# Side-chain replacements in a minibinder against a cytochrome b5 heme-binding domain

The starting design was a helical minibinder of 65 residues, modelled with its first and third helices against the target, a cytochrome b5 heme-binding domain-containing protein from Aspergillaceae.

Target sequence: MPTPNNNLDPPRYDPISFEELTQSDGSHPNRPILVAIKGVVFDVSSNPAFAPGGCYHVFAGKDASHAMACSSRNPKDCTAECHDIGDAEQTILDEWFECYRRKYNIVGTVMEGDQDEREDADTEDIF

Starting binder sequence: SASERLRRRLEFALDELMSFGPSSEFESFAREMRALMRSPSEEAERRFNRVLVRFLRAMREEERR

Co-folded model of the target and the binder:
Amino acid sequence: MPTPNNNLDPPRYDPISFEELTQSDGSHPNRPILVAIKGVVFDVSSNPAFAPGGCYHVFAGKDASHAMACSSRNPKDCTAECHDIGDAEQTILDEWFECYRRKYNIVGTVMEGDQDEREDADTEDIF
Amino acid sequence: SASERLRRRLEFALDELMSFGPSSEFESFAREMRALMRSPSEEAERRFNRVLVRFLRAMREEERR
């Protein structure tokens, strides 16, 4: 049956550490499978494509923003860094993000210095 | 290669959209995407972007109004 996931929980925006995200990759039976897109963390456990062996398992426990923008399943594209994408790729990312918002529960936001502390990054290691 | 990159991008989009469930518009989308592979080019890459965005927006409008 197609899954119209209109029984979504209210979004949660609690911080989720990068380490917690990384451990939520489908290898632990008591953890959800999480994917971050545009700094927002989605619970994708309902979709077997993200489980081990699935065609999107490469995204499990990772930030998929760059990969979604570029329509890529290459593991090296699983990063939040999108400074090298053009307007068309940014639009694609935004549309995928909206699709995920309608299908999956939002369970937090990525709490990393890079995502939330952009004004602080000028002094040391931005880029 | 550019042809190989376009193929991977098409397969990504088709697989992801299939996971959202069947749609009468999906067949038209899939046909259009496969036609791009018959003539890979920079124009086909730009058209891939436009077609994908159009379909994602259409899906969103049809699901929740």
């Amino acid at each position: 049956m197609p899954t119209p996931n209109n029984n979504l929980d209210p979004p949660r925006y609690d911080p989720i550490s990068f380490e917690e995200l990384t451990q939520s990759d489908g290898s632990h039976p008591n953890r959800p499978i999480l994917v971050a897109i545009k700094g927002v963390v989605f619970d994708v456990s309902s979709n077997p494509a993200f489980a081990p062996g699935g065609c999107y398992h490469v995204f499990a426990g990772k930030d998929a923003s760059h990969a979604m923008a570029c329509s890529s399943r290459n593991p090296k594209d699983c990063t939040a860094e999108c400074h090298d994408i053009g307007d068309a790729e940014q639009t694609i990312l935004d549309e995928w993000f909206e699709c995920y918002r309608r299908k999956y529960n939002i369970v937090g936001t990525v709490m990393e210095g890079d995502q939330d502390e952009r004004e602080d990054a000028d002094t040391e290691d931005i880029f | 290669s550019a042809s190989e990159r376009l193929r991977r991008r098409l397969e990504f989009a088709l697989d992801e959209l299939m996971s959202f469930g069947p749609s009468s518009e999906f067949e038209s989308f899939a046909r259009e995407m496969r036609a791009l592979m018959r003539s890979p080019s920079e124009e086909a890459e730009r058209r891939f972007n436009r077609v994908l965005v159009r379909f994602l927006r259409a899906m969103r409008e049809e699901e929740r109004r």

On helix 1, binder Phe12 and Glu16 lay against an aromatic patch that included target Tyr56 and Trp96. Helix 3 followed the target helix bearing Ile92, Glu95 and Arg102.

All structures and binding effects described here were predicted by computation, not measured. Each design was made from the running best, and its replacements, always in the binder, were carried forward only if together they improved on it.

## p.Leu52Trp and p.Arg64Trp

Together, p.Leu52Trp and p.Arg64Trp were predicted to be neutral. Binder Trp52 kept target Ile92, reached Trp96 and hydrogen-bonded to Ser71, while binder Trp64 removed a positive charge near target Arg102. However, the pose shifted and binder Phe12 lost target Tyr56 and Met68, possibly cancelling these gains.

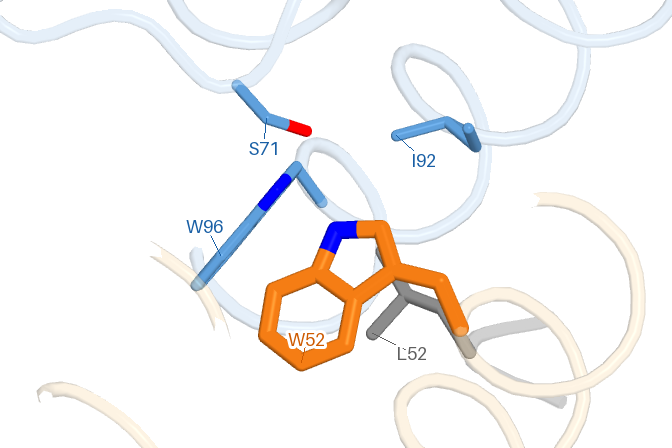
Close-up of p.Leu52Trp, with the old side chain gray, the new one orange, and target Ser71, Ile92 and Trp96 blue. The close-ups each come from a single predicted structure, whose polar contacts are dashed; the discussion ignores those that don't recur across predictions.

## p.Glu16Lys and p.Leu52Arg

The pair p.Glu16Lys and p.Leu52Arg was predicted to be strongly deleterious, and the binder could not be placed reliably. Reversing a charge at the aromatic patch, or introducing one against nonpolar target Ile92, may have been responsible.

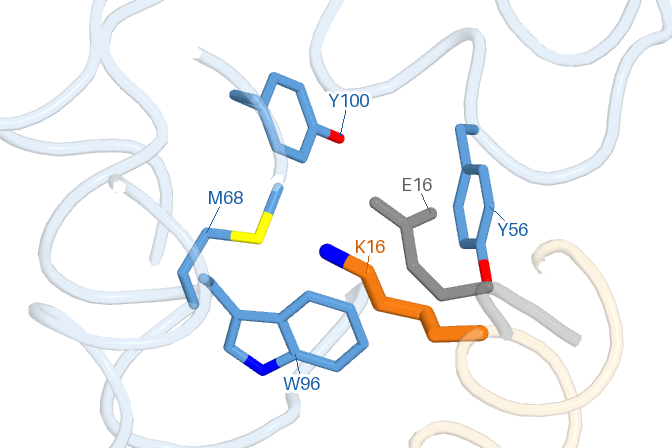
The p.Glu16Lys variant laid onto the earlier pose, beside target Tyr56, Met68, Trp96 and Tyr100.

## p.Leu17Arg, p.Leu52Val and p.Arg60Lys

A strongly deleterious effect was predicted for p.Leu17Arg, p.Leu52Val and p.Arg60Lys. No dependable pose emerged. The two leucines had covered target Trp96 and Ile92, so charging one and shortening the other plausibly disrupted hydrophobic packing.

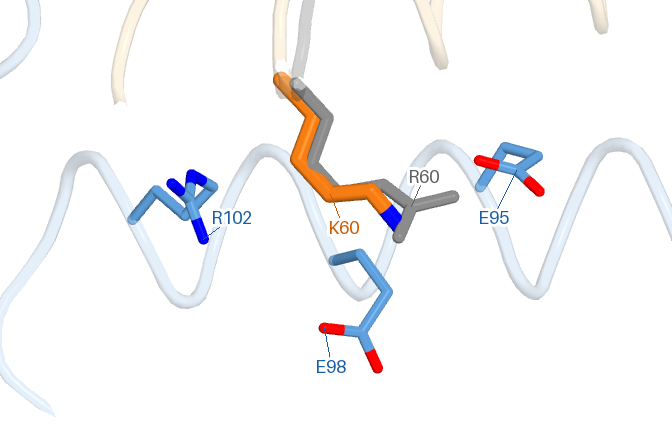
The p.Arg60Lys site with target Glu95, Glu98 and Arg102.

## p.Phe12Leu, p.Glu16Leu and p.Glu63Gln

Combining p.Phe12Leu, p.Glu16Leu and p.Glu63Gln was predicted to be deleterious. Binder Leu12 lacked the ring's contacts with target Tyr56, Met68 and Trp96, suggesting that it underfilled the site. Binder Leu16 gave up side-chain hydrogen bonds to target Tyr56 and Tyr100, while binder Gln63 remained peripheral.

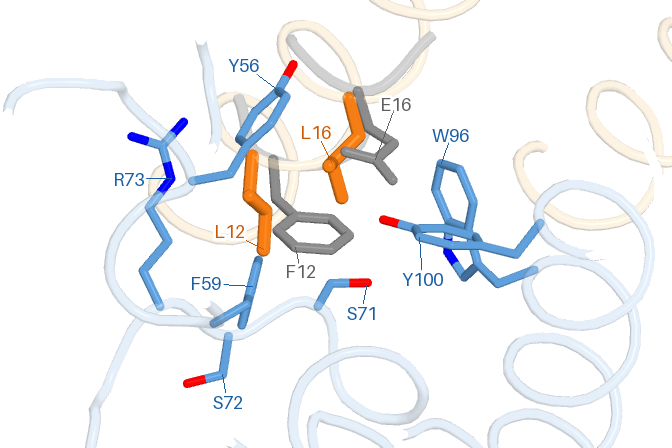
Replacements p.Phe12Leu and p.Glu16Leu among target Tyr56, Phe59, Trp96 and Tyr100.

## p.Arg60Lys and p.Glu63Leu

The design with p.Arg60Lys and p.Glu63Leu was predicted to be beneficial and became the running best. Binder Lys60 preserved the salt bridge to target Glu95 and added packing against Arg102. Whereas binder Glu63 had only grazed target Arg102, the leucine rested on target Pro4, Cys99 and Arg102. The extended nonpolar contact probably helped, although neither replacement was tested alone.

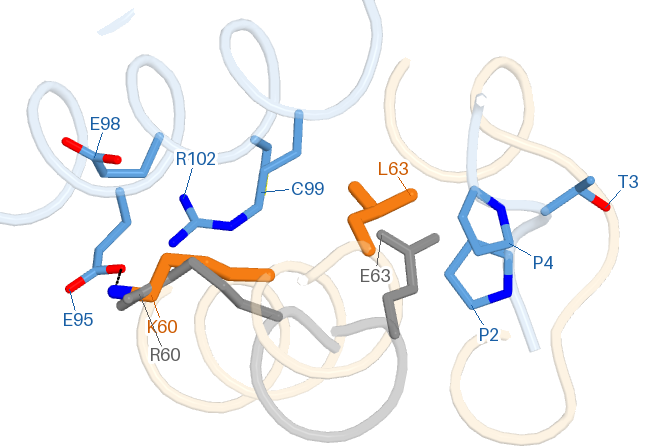
Replacements p.Arg60Lys and p.Glu63Leu near target Pro4, Glu95, Cys99 and Arg102.

## p.Phe20Tyr and p.Lys60Arg

Introducing p.Phe20Tyr with p.Lys60Arg was predicted to be deleterious. Binder Tyr20 retained target Lys103 but lost Cys99 and Tyr100. Binder Arg60 still paired with target Glu95, yet brought its charge close to target Arg102, a possible source of repulsion.

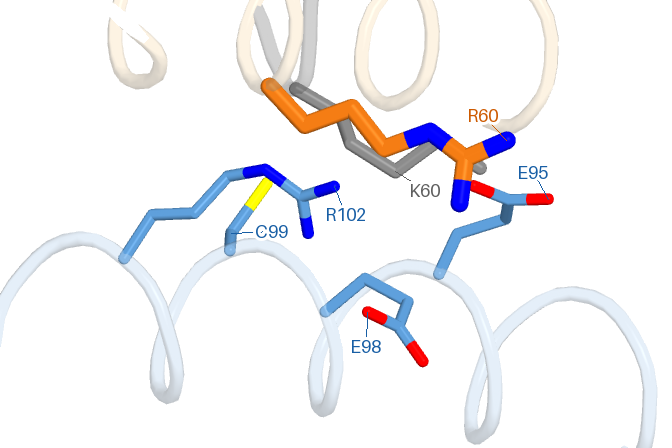
The p.Lys60Arg site with target Glu95, Glu98, Cys99 and Arg102.

## p.Leu56Met and p.Glu62Lys

For p.Leu56Met with p.Glu62Lys, the prediction was strongly deleterious. Binder Met56 added target Ile92 and Cys99 to the leucine's contacts, but binder Lys62 lost the glutamate's hold on target Met1 and Pro2. Some helix 1 contacts also disappeared. These mixed changes did not explain the size of the effect.

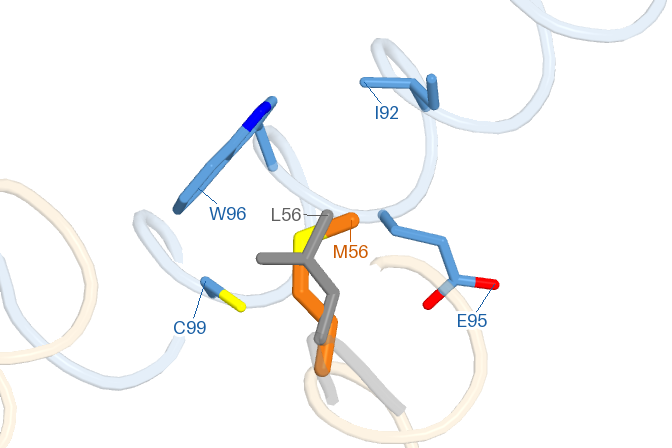
Close-up of p.Leu56Met against target Ile92, Glu95, Trp96 and Cys99.

## p.Ala13Gly, p.Glu16Val and p.Ser19Glu

Jointly, p.Ala13Gly, p.Glu16Val and p.Ser19Glu were predicted to be deleterious. Binder Glu19 exchanged a hydrogen bond to target Asn47 for bonds to Tyr100 and Tyr104, while binder Val16 lost target Met68 and Tyr100. Binder Gly13 gave up a marginal contact with target Trp96 and, being flexible, may have destabilized helix 1.

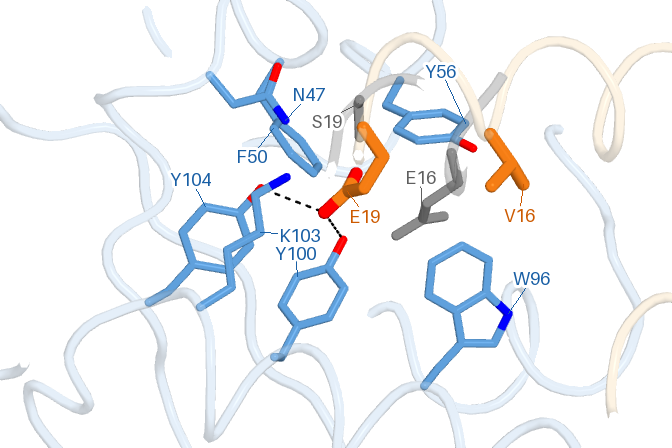
Replacements p.Ser19Glu and p.Glu16Val near target Asn47, Tyr56, Trp96, Tyr100 and Tyr104.

## p.Phe48Thr and p.Arg64Tyr

The replacements p.Phe48Thr and p.Arg64Tyr were predicted to be strongly deleterious. Binder Tyr64 settled against target Arg102, but binder Thr48 no longer reached target Ser71, and binder Arg9 lost its hydrogen bond to the backbone of target Cys70. The bulky phenylalanine may have supported this side of the interface.

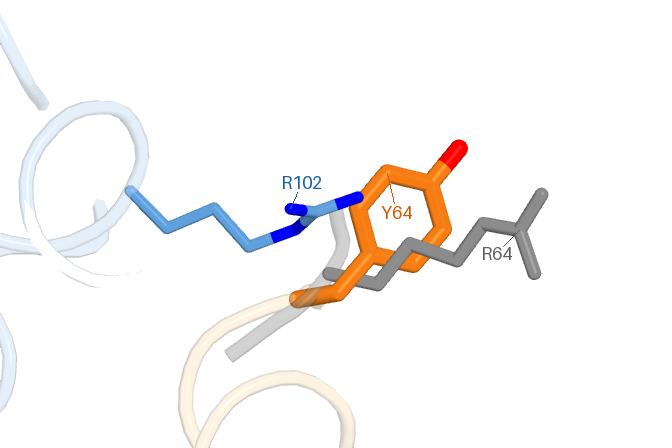
Close-up of p.Arg64Tyr beside target Arg102.

## p.Phe20Tyr, p.Phe55Ala and p.Arg64Ser

A beneficial effect was predicted for p.Phe20Tyr, p.Phe55Ala and p.Arg64Ser, and all three entered the running best. Binder Ser64 hydrogen-bonded to target Arg102, which the arginine had only brushed; a neutral partner plausibly suited that positive charge better. Binder residue 20 moved from target Cys99, Tyr100 and Lys103 to Pro2, while binder residue 55 had no stable target contact before or after. Their separate contributions were unresolved.

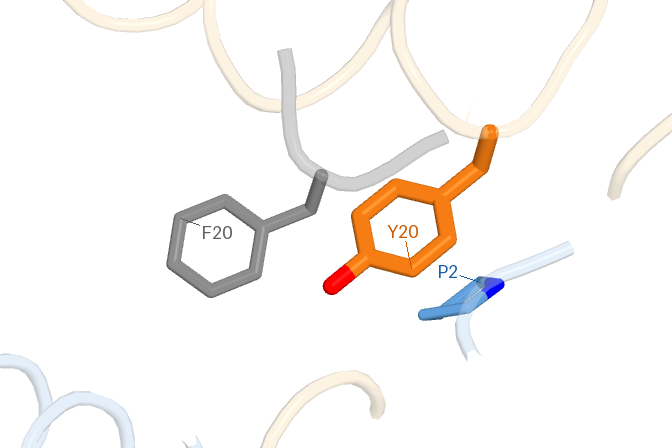
Close-up of p.Phe20Tyr near target Pro2, with the old binder laid onto the new pose.

## p.Ser24Ala, p.Lys60Arg and p.Ser64Arg

The combination of p.Ser24Ala, p.Lys60Arg and p.Ser64Arg was predicted to be deleterious. The hydrogen bond from binder Ser64 to target Arg102 vanished, and both restored arginines lay near that residue, again suggesting repulsion. Binder residue 24 stayed off the interface.

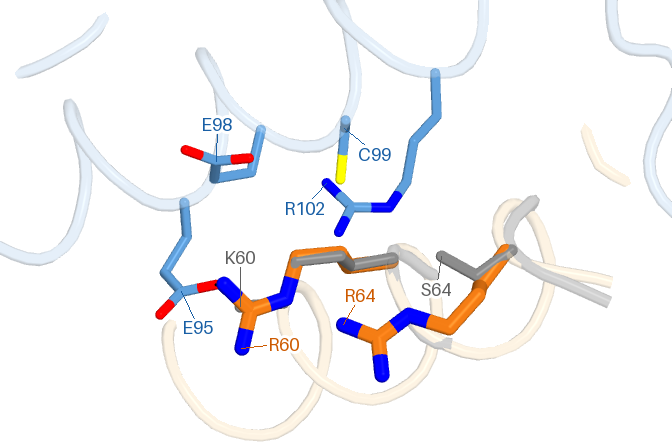
Replacements p.Lys60Arg and p.Ser64Arg with target Glu95, Glu98, Cys99 and Arg102.

## p.Ser3Ala and p.Ser19Glu

Pairing p.Ser3Ala with p.Ser19Glu was predicted to be deleterious. Neither serine had engaged the target steadily, nor did the alanine. Binder Glu19 gained a hydrogen bond to target Asn47 and a salt bridge to Lys103, while binder Asp15 lost target Tyr56. The contacts offered no clear explanation.

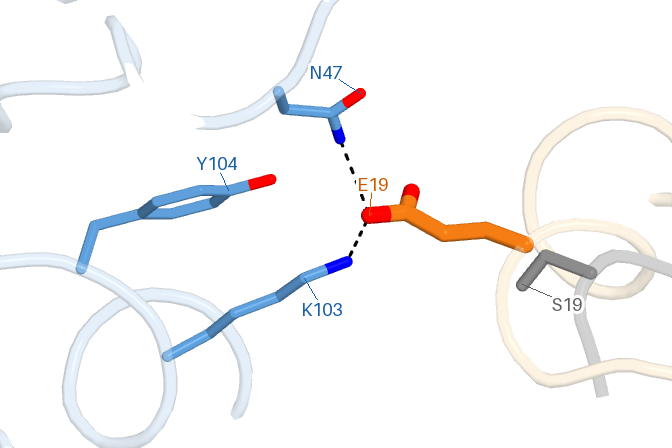
The p.Ser19Glu site with target Asn47, Lys103 and Tyr104.

## p.Arg9Thr, p.Phe12Thr and p.Arg65His

Together, p.Arg9Thr, p.Phe12Thr and p.Arg65His were predicted to be strongly deleterious, leaving the binder's placement uncertain. Binder Arg9 had held target Cys70 and Ser71, and binder Phe12 had filled the aromatic patch. Short threonines probably could not take over those roles. Binder Arg65 had made only glancing contact.

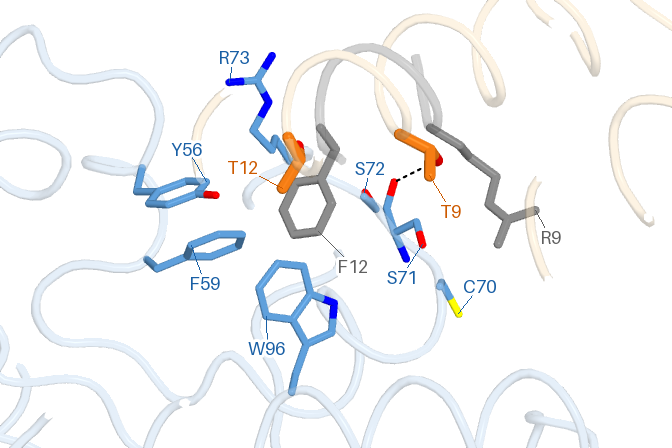
Replacements p.Phe12Thr and p.Arg9Thr near target Tyr56, Phe59, Cys70, Ser71 and Trp96.

## p.Glu16Val, p.Ser24Pro and p.Leu52Met

The set p.Glu16Val, p.Ser24Pro and p.Leu52Met was predicted to be beneficial and was carried forward. Binder Val16 lay against target Tyr56 and Trp96, giving up a backbone hydrogen bond to Tyr56 and a salt bridge to Lys103. Binder Met52 kept target Ile92 and also reached Trp96. Better nonpolar coverage of that tryptophan may have helped, although binder Pro24, away from the target, could have acted through the fold.

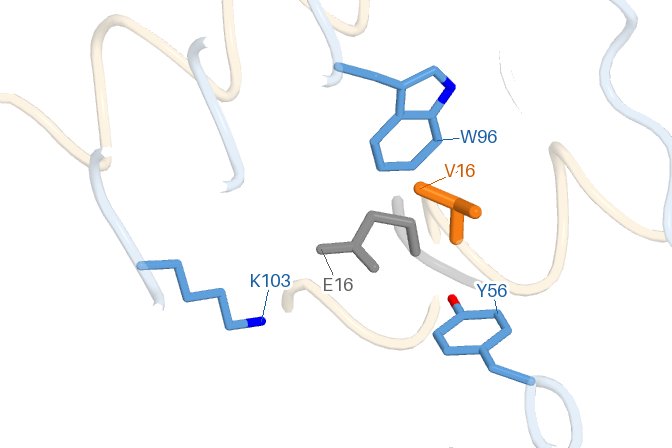
Close-up of p.Glu16Val with target Tyr56, Trp96 and Lys103.

## p.Arg8Glu and p.Ser19Glu

The prediction for p.Arg8Glu with p.Ser19Glu was neutral. Binder residue 8 remained without a lasting target contact. Unlike the serine, binder Glu19 bonded to target Asn47, Tyr56 and Lys103, but the cost of stripping water from its charge may have offset this.

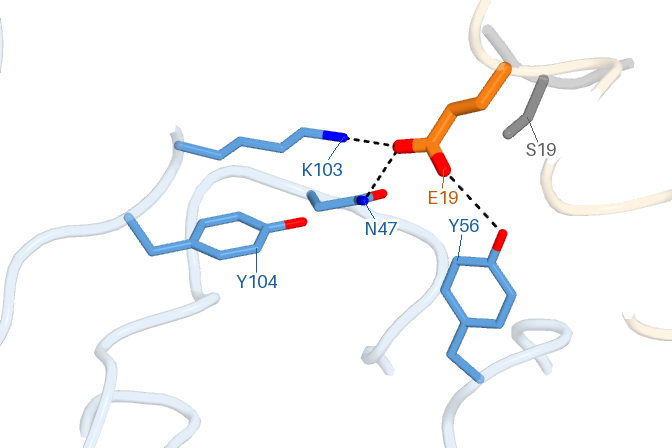
Close-up of p.Ser19Glu among target Asn47, Tyr56, Lys103 and Tyr104.

## p.Glu11Gln and p.Pro22Gly

Introducing p.Glu11Gln and p.Pro22Gly was predicted to be neutral. In both designs, binder residue 11 only skimmed target Arg73, and binder loop residue 22 had no persistent target contact.

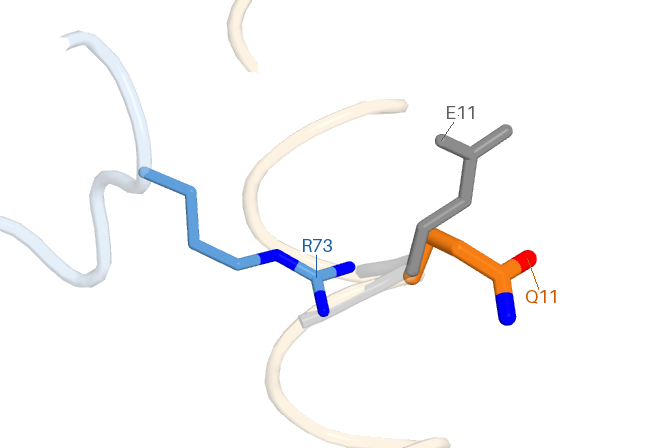
The p.Glu11Gln site beside target Arg73.

## p.Val16Thr and p.Phe48Ala

A strongly deleterious effect was predicted for p.Val16Thr with p.Phe48Ala. Binder Thr16 traded packing against target Tyr56 for hydrogen bonds to it. Binder Ala48 lost target Ser71, and binder Val53 lost target Ile92. The result echoed the p.Phe48Thr design and suggested a need for the ring, although neither design isolated it.

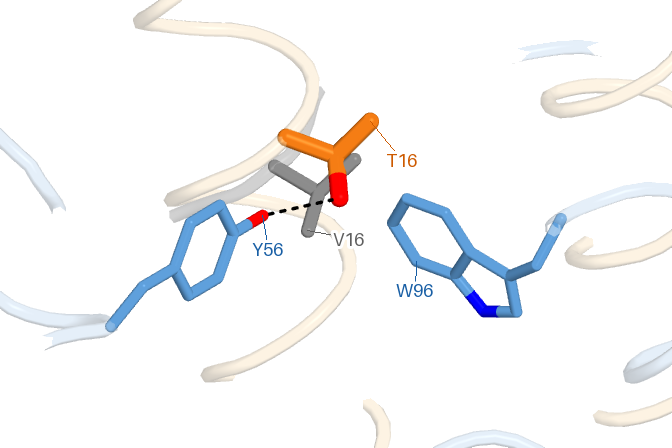
Close-up of p.Val16Thr with target Tyr56 and Trp96.

## p.Ser19Glu and p.Arg38Ala

Combined, p.Ser19Glu and p.Arg38Ala were predicted to be neutral. Binder Glu19 again bonded to target Asn47, Tyr56 and Lys103, which the serine had not, while binder residue 38 stayed outside the interface. The added polar contacts brought no evident advantage.

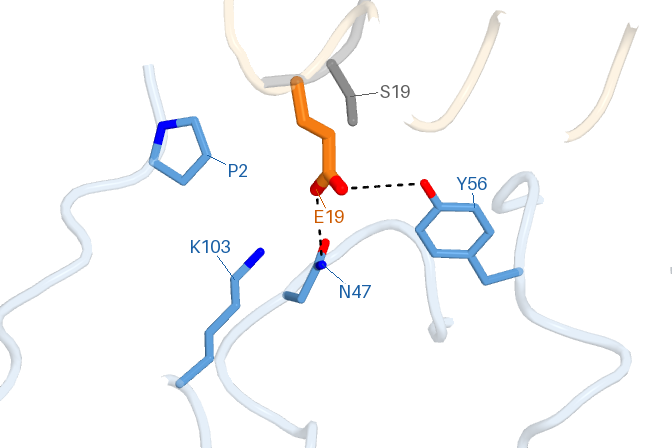
The p.Ser19Glu site with target Pro2, Asn47, Tyr56 and Lys103.

## The overall best design and what the predictions favored

The overall best design carried p.Glu16Val, p.Phe20Tyr, p.Ser24Pro, p.Leu52Met, p.Phe55Ala, p.Arg60Lys, p.Glu63Leu and p.Arg64Ser. Together these were predicted to be strongly beneficial relative to the start, with a confidently modelled interface.

Final binder sequence: SASERLRRRLEFALDVLMSYGPSPEFESFAREMRALMRSPSEEAERRFNRVMVRALRAMKEELSR

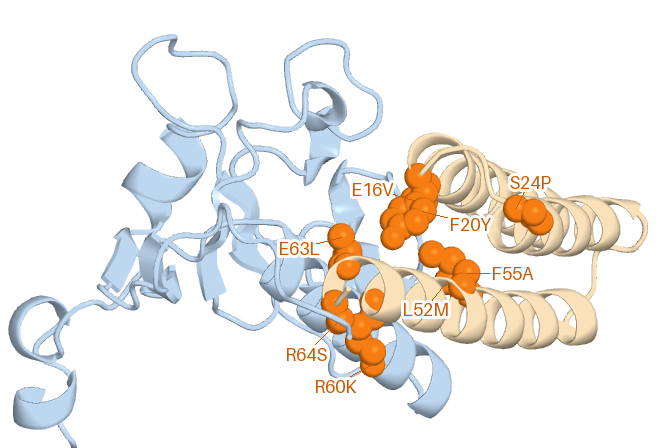
The final complex, with the target pale blue, the binder pale orange and side chains that differ from the start as orange spheres.

The predictions favored a hydrophobic face around target Trp96, Tyr56 and Ile92. The binder supplied it with aromatic Phe12 and nonpolar Val16, Met52, Val53, Leu56 and Met59, and its Leu63 extended the face to target Cys99. Bulky binder Phe48 and long binder Arg9 met the target loop at Ser71. Around this core, binder Asp15 paired with target Arg73, binder Arg57 and Lys60 paired with target Glu95, and small, polar binder Ser64 hydrogen-bonded to target Arg102.

The predictions disfavored smaller side chains at binder positions 12 and 48, positive charges at 16, 17 and 52, and arginines at 60 and 64 near target Arg102. Glutamate at binder position 19 added contacts but never appeared in an improved design. Because replacements always came in groups, each of these preferences remained an inference.